# Side-chain replacements in a nanobody designed against HypA

The target is the hydrogenase maturation factor HypA from Chlorobium luteolum.

Target sequence: MHEMSIAMSIVDAVDAKARAEGAVRISLIELKIGKLAGILPEALRFCFSAAATGSLAGQAQLVIDEPDGRGRCSDCGHEFSVDFYYARCPECGSLRIVIVSGEEFLIQSIIIDEEGE

Starting nanobody (VHH) sequence: EVQLVESGGGLVQPGGSLRLSCAASGFIISKHWMSWVRQAPGKGLEWIGRIRSDGTVRYNPSLKSLVTISRDNSKNTLYLQMNSLRAEDTATYYCARGSARIRFDGGNVEGYFEYWGQGTTVTVSS

Folding the sequences together gives this model.
């Protein structure tokens, strides 16, 4: 996915939620983006500043929690850290690995205000 | 200087009712997002609800049948009416000026506040 497209989608979602609550400003957006999600957080931050212009999120701080990739071997059950999908089990050498974390991509929360200054 | 002073706490029997007050000074209460928050002994903070500048109120869904938030702008005072009180409602109750945290996982709305009162303690016990 293109990070600008993702940034625009985040802005749309948080803007809609904040307006439904009667807010006039979003001061913080908390994201969870796993290290295996295929999204570069720094590229997203760069795109976000442009995407948020003119929205309630235009001045929002972006806080990104980045869970590590973890896998479990289907053959021996060993859990270990993974940096990419094609890791092999360090205990038995198996390629049959199930990813158990690191693929997260979600908006966790926002902080909203009524006052602007 | 901004000050918030809660009052009206005390001992109440289960099933009883209580009205808390929060007197504000140093600002005009109707120009700000105002909230009630509580903290039970040994527990984290729990947001109760907020009143907006236009007078509309949003409640924590788990508490909304038990509480009513109102204000009197001429007295610059915020109120929390609590009914059908239970032992688990024993807590220190705070009024606060500030923001809210909205969770996207369906969790409760939480407070994010720059100014707090000293709190007033409510004990529900027979």
């Amino acid at each position: 996915m293109h990070e600008m497209s993702i940034a625009m989608s985040i802005v749309d979602a948080v803007d809609a939620k904040a307006r439904a609550e009667g807010a006039v400003r979003i001061s913080l957006i908390e994201l969870k983006i796993g290290k295996l999600a295929g999204i570069l957080p720094e590229a997203l931050r760069f795109c976000f500043s442009a995407a948020a212009t003119g929205s309630l999120a235009g001045q929002a701080q972006l806080v990104i929690d980045e869970p590590d990739g973890r896998g479990r071997c289907s053959d021996c059950g060993h859990e270990f850290s993974v940096d990419f999908y094609y890791a092999r089990c360090p205990e038995c050498g198996s390629l049959r690995i199930v990813i158990v974390s690191g693929e997260e991509f979600l908006i966790q929360s926002i902080i909203i205000d009524e006052e602007g200054e | 200087e901004v000050q918030l002073v809660e009052s009206g706490g005390g001992l109440v029997q289960p099933g009883g009712s209580l009205r808390l007050s929060c007197a504000a000074s140093g600002f005009i209460i109707s120009k700000h997002w105002m909230s009630w928050v509580r903290q039970a002994p040994g527990k984290g903070l729990e947001w109760i609800g907020r009143i907006r500048s236009d007078g509309t109120v949003r409640y924590n869904p788990s508490l909304k049948s038990l509480v009513t938030i109102s204000r009197d702008n001429s007295k610059n005072t915020l109120y929390l009416q609590m009914n059908s009180l239970r032992a688990e409602d024993t807590a220190t109750y705070y009024c606060a000026r500030g923001s809210a945290r909205i969770r996207f996982d369906g969790g409760n709305v939480e407070g994010y506040f720059e100014y707090w009162g000293q709190g007033t303690t409510v004990t529900v016990s027979s």

All structures and effects described here are computed predictions, and none has been checked by experiment.

## The binder's CDR2 and CDR3 loops

The first trial makes the replacement S53R in the binder's CDR2 (each chain is numbered sequentially), and predicted binding is essentially unchanged. Neither the starting design nor the variant can be placed reliably on the target, so there are no contacts by which to judge the longer, positively charged side chain. The starting design remains the incumbent, the best design so far and the one on which the next trial is built.

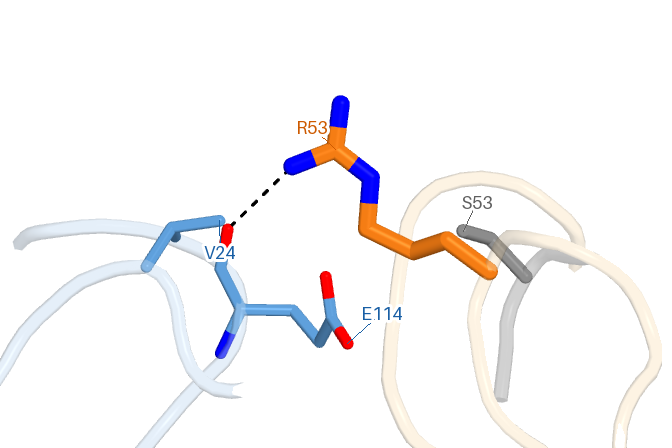
The binder's S53R replacement is shown with target V24 and E114, with the old side chain in gray, the new one in orange and target residues in blue. Throughout, dashed lines are the polar contacts of just the one model drawn; only those that persist from model to model count as bonds in the text.

With R58N, also in CDR2, the nanobody is predicted to bind about as tightly as before. The shorter, neutral asparagine makes no lasting contact with HypA, and the uncertain placement of the starting design leaves the role of the arginine unknown at this stage. R58 is retained.

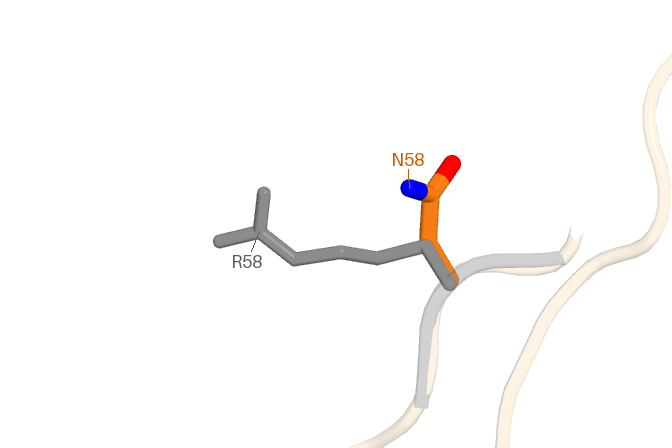
R58N is shown with the old binder superimposed on the new pose and no target residue near enough to draw.

Replacing I102 of CDR3 with valine (I102V) also makes little difference to predicted binding. In the variant, V102 rests against target K17 and E21, both helical residues, and against I112 on a strand. Its backbone forms a hydrogen bond with the backbone of target I110. A β-branched residue suits this kind of strand pairing, but isoleucine is β-branched too, and the shorter side chain alone does not displace the incumbent.

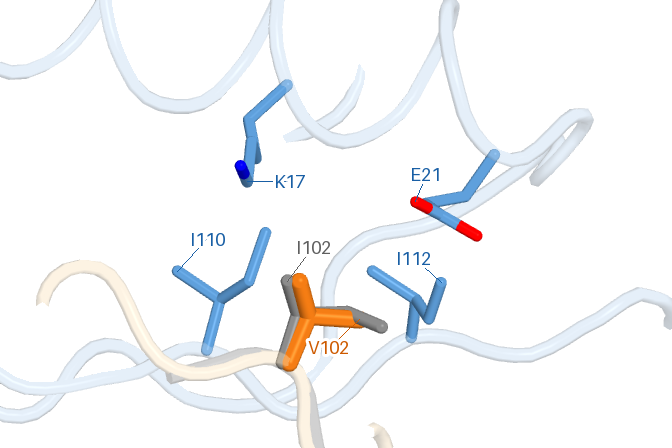
The binder's I102V replacement is shown among target K17, E21, I110 and I112.

S53M leaves predicted affinity about where it was. With flexible, nonpolar methionine at this CDR2 position, as with arginine, the binder has no well-defined position on HypA, so contacts offer no explanation. The starting design is still the incumbent.

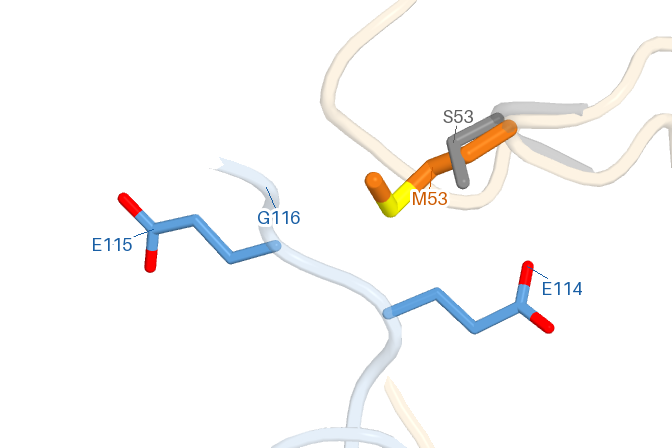
S53M is shown near target E114, E115 and G116, with the old binder overlaid on the new pose.

The next trial combines S99K and I102V in CDR3, and the variant is predicted to bind more tightly. Binder K99 lies against the target strand residues I111 and D113 and forms a salt bridge with D113. Lysine fits such a site because its hydrocarbon stem can cover a nonpolar neighbor while its amine reaches the carboxylate. V102 again contacts target K17, E21 and I112 and pairs with the backbone of I110. Since I102V alone has little effect, the gain appears to require K99, although whether lysine would suffice without the valine is untested. Both replacements enter the incumbent.

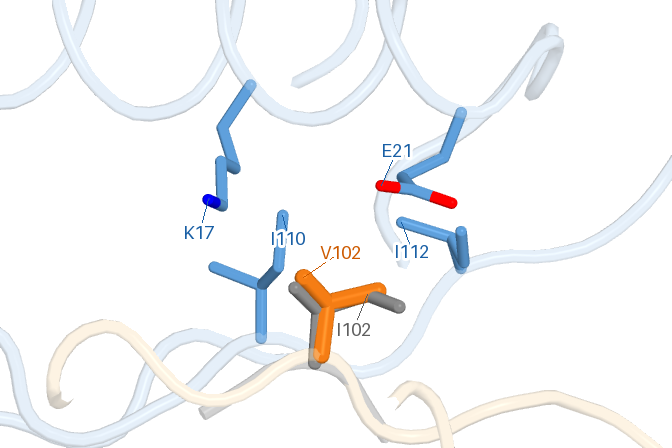
I102V, made here together with S99K, is shown beside target K17, E21, I110 and I112.

A100L, at the neighboring CDR3 position, tightens predicted binding further and is carried forward. Both alanine and leucine form a main-chain hydrogen bond with target I112, but the packing that alanine makes against I112 is no longer seen with leucine. The contacts therefore do not account for the gain. One possibility is that leucine better supports the extended backbone needed for strand pairing.

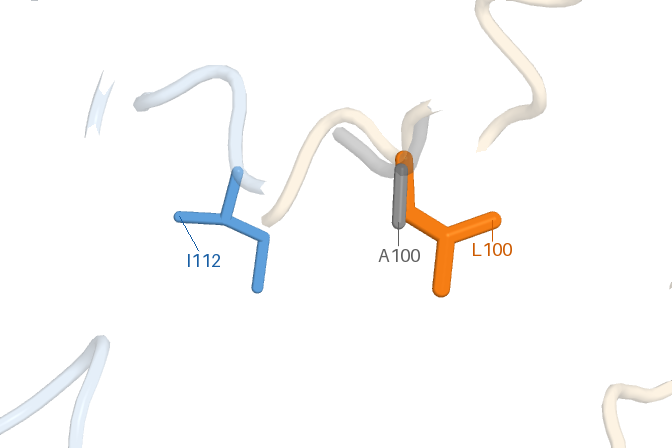
The binder's A100L replacement is shown next to target I112.

## CDR1 and the target's C-terminal loop

The CDR1 replacement K31S is predicted to bind neither more tightly nor more weakly than the incumbent. Binder K31 only grazes E115 in the target's C-terminal loop, and serine has no persistent partner. Although lysine and glutamate carry opposite charges, this glancing encounter seems to contribute little. K31 stays.

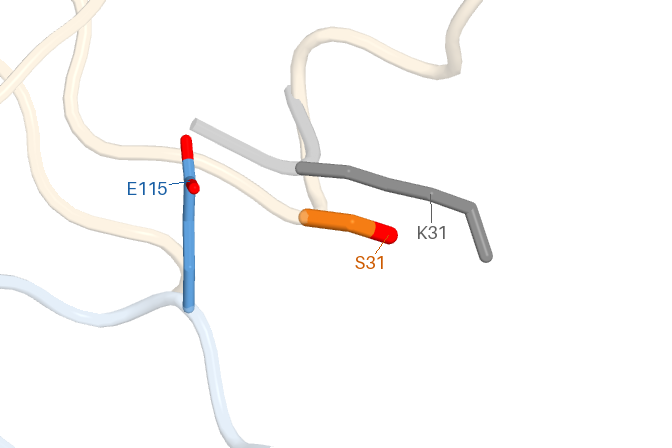
The binder's K31S replacement is shown with target E115.

## CDR3 against the target's helix and strand

F104M in CDR3 produces no appreciable change in predicted binding. Binder F104 lies across target V14 and K17 of the helix and I107, Q108, S109 and I110 of the strand, with a main-chain hydrogen bond to Q108. Methionine keeps that bond and the packing against K17, I107 and Q108, and it reaches A13 while giving up V14, S109 and I110. A flexible hydrophobic side chain can apparently stand in for the ring, but the incumbent keeps F104.

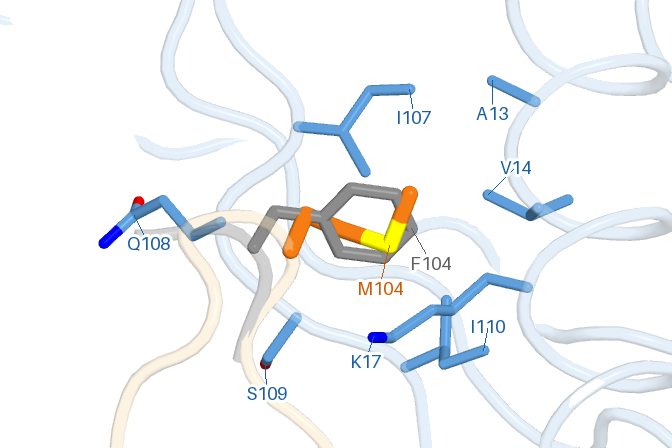
F104M is shown against target A13, V14, K17 and I107 through I110.

Further along CDR3, V109I yields a design that is predicted to bind more tightly, and it becomes the incumbent. Binder V109 has no consistent contact with HypA, whereas the slightly longer isoleucine just reaches target E21. Elsewhere, binder R52 gains a hydrogen bond to the backbone of target G22. So light a touch on E21 is a thin explanation, and the benefit may instead come indirectly from the way the binder's loops settle.

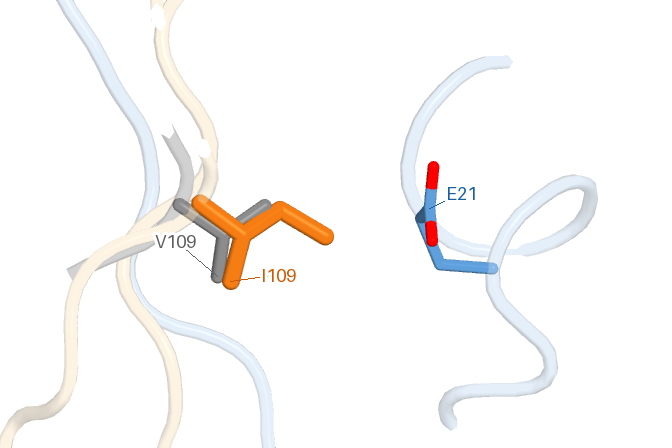
The binder's V109I replacement is shown near target E21.

## CDR2 and the middle of CDR3

When S53F in CDR2 is paired with I109L in CDR3, the nanobody is predicted to bind more weakly. In the incumbent, binder S53 hydrogen-bonds to target E114 through its backbone and its side chain, while phenylalanine makes no sustained contact. Binder L109 sits more fully against target E21 and V102 picks up target I110, but binder R58 loses its packing against E21. The bulky ring may fit poorly near E114, or leucine may compete with R58 for E21. The trial cannot separate these effects, and neither replacement is kept.

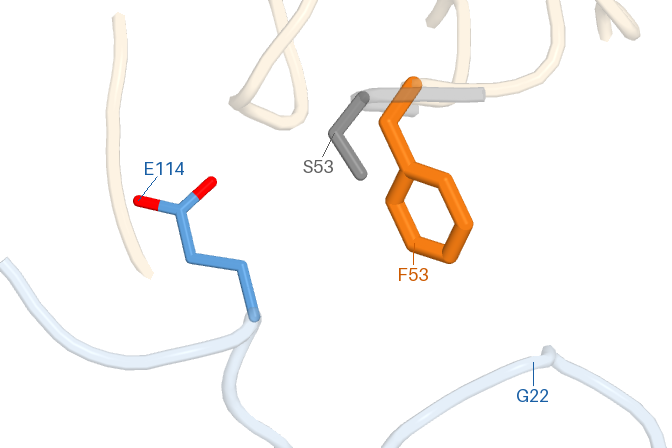
S53F, made here together with I109L, is shown with target G22 and E114.

Tighter binding is predicted for T56I in CDR2, which joins the incumbent. Neither threonine nor isoleucine holds a contact with the target, and the hydrogen bond from binder R52 to target G22 disappears, so the contacts leave the gain unexplained. The result does suggest that the R52 bond is dispensable.

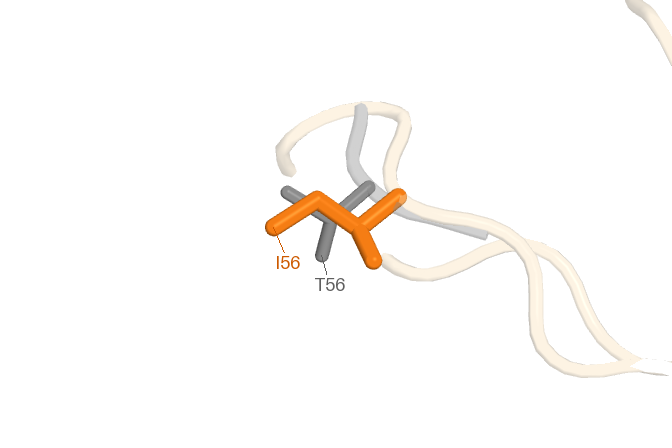
The binder's T56I replacement is shown with no target residue within drawing distance.

R103S in CDR3 weakens predicted binding and is discarded. Arginine and serine both merely brush target K17, Q108 and S109, but the adjacent binder residue F104 loses its packing against Q108. R103 may thus help to position its neighbor, a role that its own light contacts would not reveal.

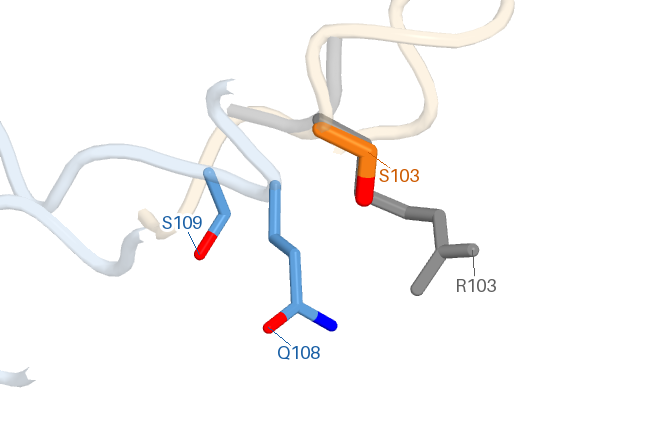
The binder's R103S replacement is shown beside target Q108 and S109.

F104M is tried again on the current incumbent, and predicted affinity once more holds level. Here phenylalanine contacts target A13, V14, K17 and the stretch from I107 to I110. Methionine preserves all of these except S109, along with the main-chain hydrogen bond to Q108. The agreement between the two backgrounds suggests that this site needs nonpolar bulk more than aromaticity. F104 remains in place.

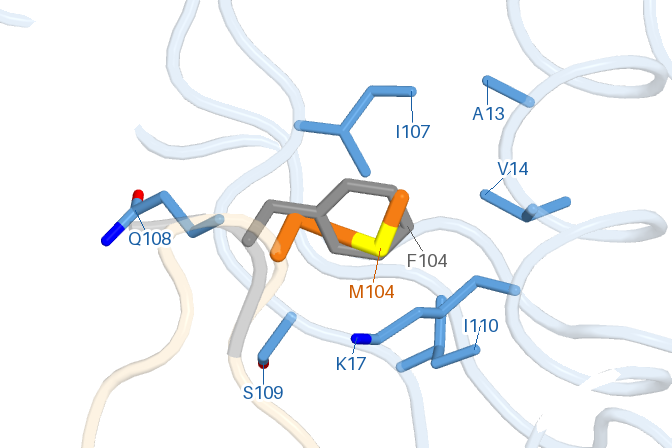
F104M is shown in this background with target A13, V14, K17 and I107 through I110.

The D54S variant, altered in CDR2, is predicted to bind more weakly. Neither side chain engages HypA in a lasting way, and the added packing of binder R52 against target G22 does not explain a loss. Aspartate often stabilizes turns and might help to shape CDR2 here, though that is conjecture. The incumbent retains D54.

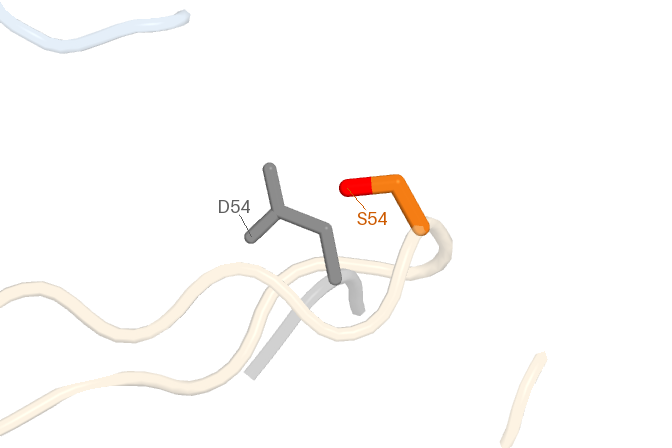
The binder's D54S replacement is shown without target residues, none being close enough to draw.

With S53A, the design is predicted to bind more tightly. Alanine gives up the hydrogen bonding of serine to target E114 and only skims that residue, while H32 in the binder's CDR1 gains a hydrogen bond to target E115. Hydrogen bonds at an interface compete with water and can be worth little overall, so a small nonpolar residue may allow a better arrangement against this acidic loop. A53 is carried forward.

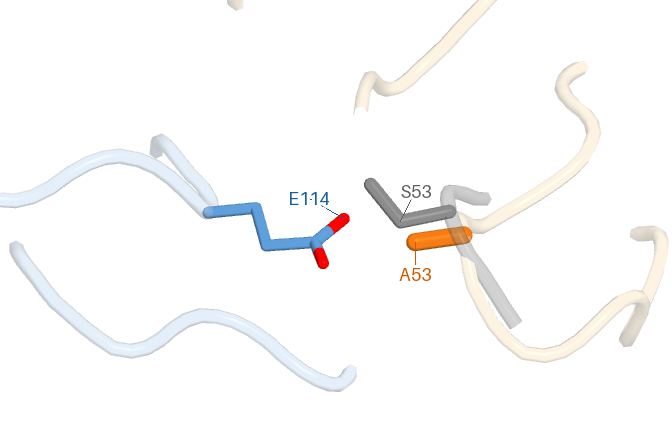
The binder's S53A replacement is shown next to target E114.

## CDR3 side chains along the target strand

The charge reversal R101E in CDR3 is predicted to bind far more weakly. Binder R101 forms a salt bridge with target E30, hydrogen-bonds to S109 and lies against S109 and I111. Glutamate keeps the hydrogen bond and the packing but puts a negative charge close to E30, so the exchange of attraction for repulsion is the likeliest cause. The bond from binder H32 to target E115 is also lost. A salt bridge from binder K99 to target D113, absent in the current incumbent, reappears without making up the difference. R101 is kept.

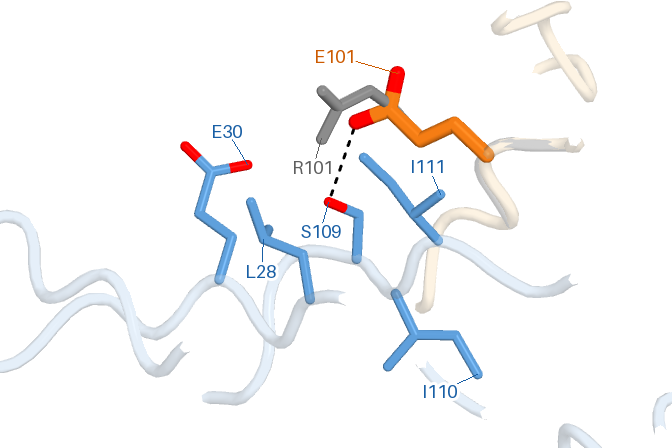
The binder's R101E replacement is shown with target L28, E30, S109, I110 and I111.

Predicted binding also falls sharply with F104H. The main-chain hydrogen bond to target Q108 survives, but whereas phenylalanine spans V14, K17 and I107 through I110, histidine packs only against I107. Given that methionine is tolerated, the smaller and more polar ring probably fails to cover the largely nonpolar surface between helix and strand. The incumbent is unchanged.

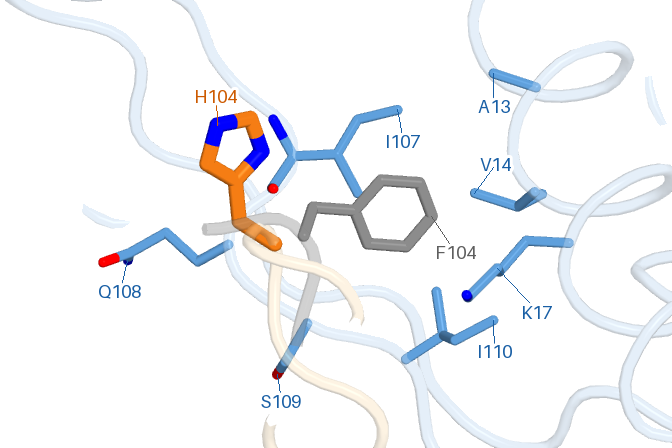
F104H is shown against target A13, V14, K17 and I107 through I110.

## The interface as a whole

The best design overall carries S53A, T56I, S99K, A100L, I102V and V109I. It is predicted to bind far more tightly than the starting nanobody, and its modelled interface is well defined.

Final nanobody sequence: EVQLVESGGGLVQPGGSLRLSCAASGFIISKHWMSWVRQAPGKGLEWIGRIRADGIVRYNPSLKSLVTISRDNSKNTLYLQMNSLRAEDTATYYCARGKLRVRFDGGNIEGYFEYWGQGTTVTVSS

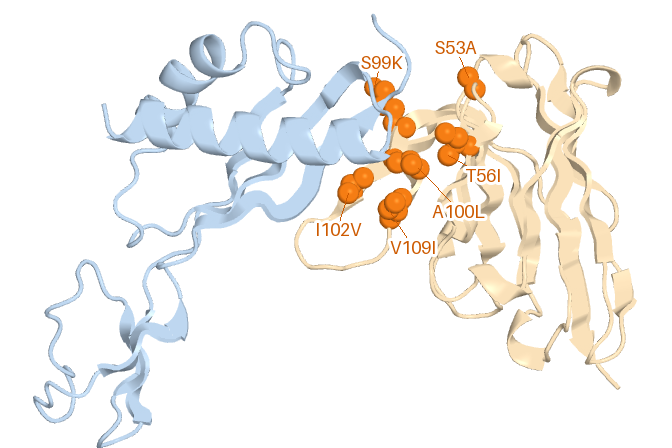
The whole final complex is shown with HypA in pale blue, the nanobody in pale orange and the side chains that differ from the start as orange spheres.

The predictions favor a binder whose CDR3 runs alongside the HypA strand, with the backbones of binder L100, V102 and F104 bonded to target I112, I110 and Q108, respectively. Toward the target helix, V102 supplies compact nonpolar packing, and position 104 calls for a large hydrophobic side chain, either phenylalanine or methionine. The intervening positions 99 and 101 suit long, positively charged side chains. R101 pairs with target E30, and K99 lies over target I111 and D113, although in the final model it lacks the salt bridge and sits near the like charge of target R25. Binder Y112 also covers target I111.

Around this core, binder W33 rests on target A23 and I112 through E114 and hydrogen-bonds to E114. Basic and polar binder residues meet the other nearby glutamates: R58 forms a salt bridge with target E21, R50 bonds to the E21 backbone, and H32 and R97 engage E115. The predictions also favor alanine at binder position 53 and isoleucine at 56 and 109, despite little or no direct contact.

The changes most clearly disfavored are a negative charge at binder position 101 and a polar histidine at 104. Serine in place of D54 or R103 is also predicted to weaken binding, as is the combination of S53F and I109L, so a residue that scarcely touches HypA cannot be assumed free to change.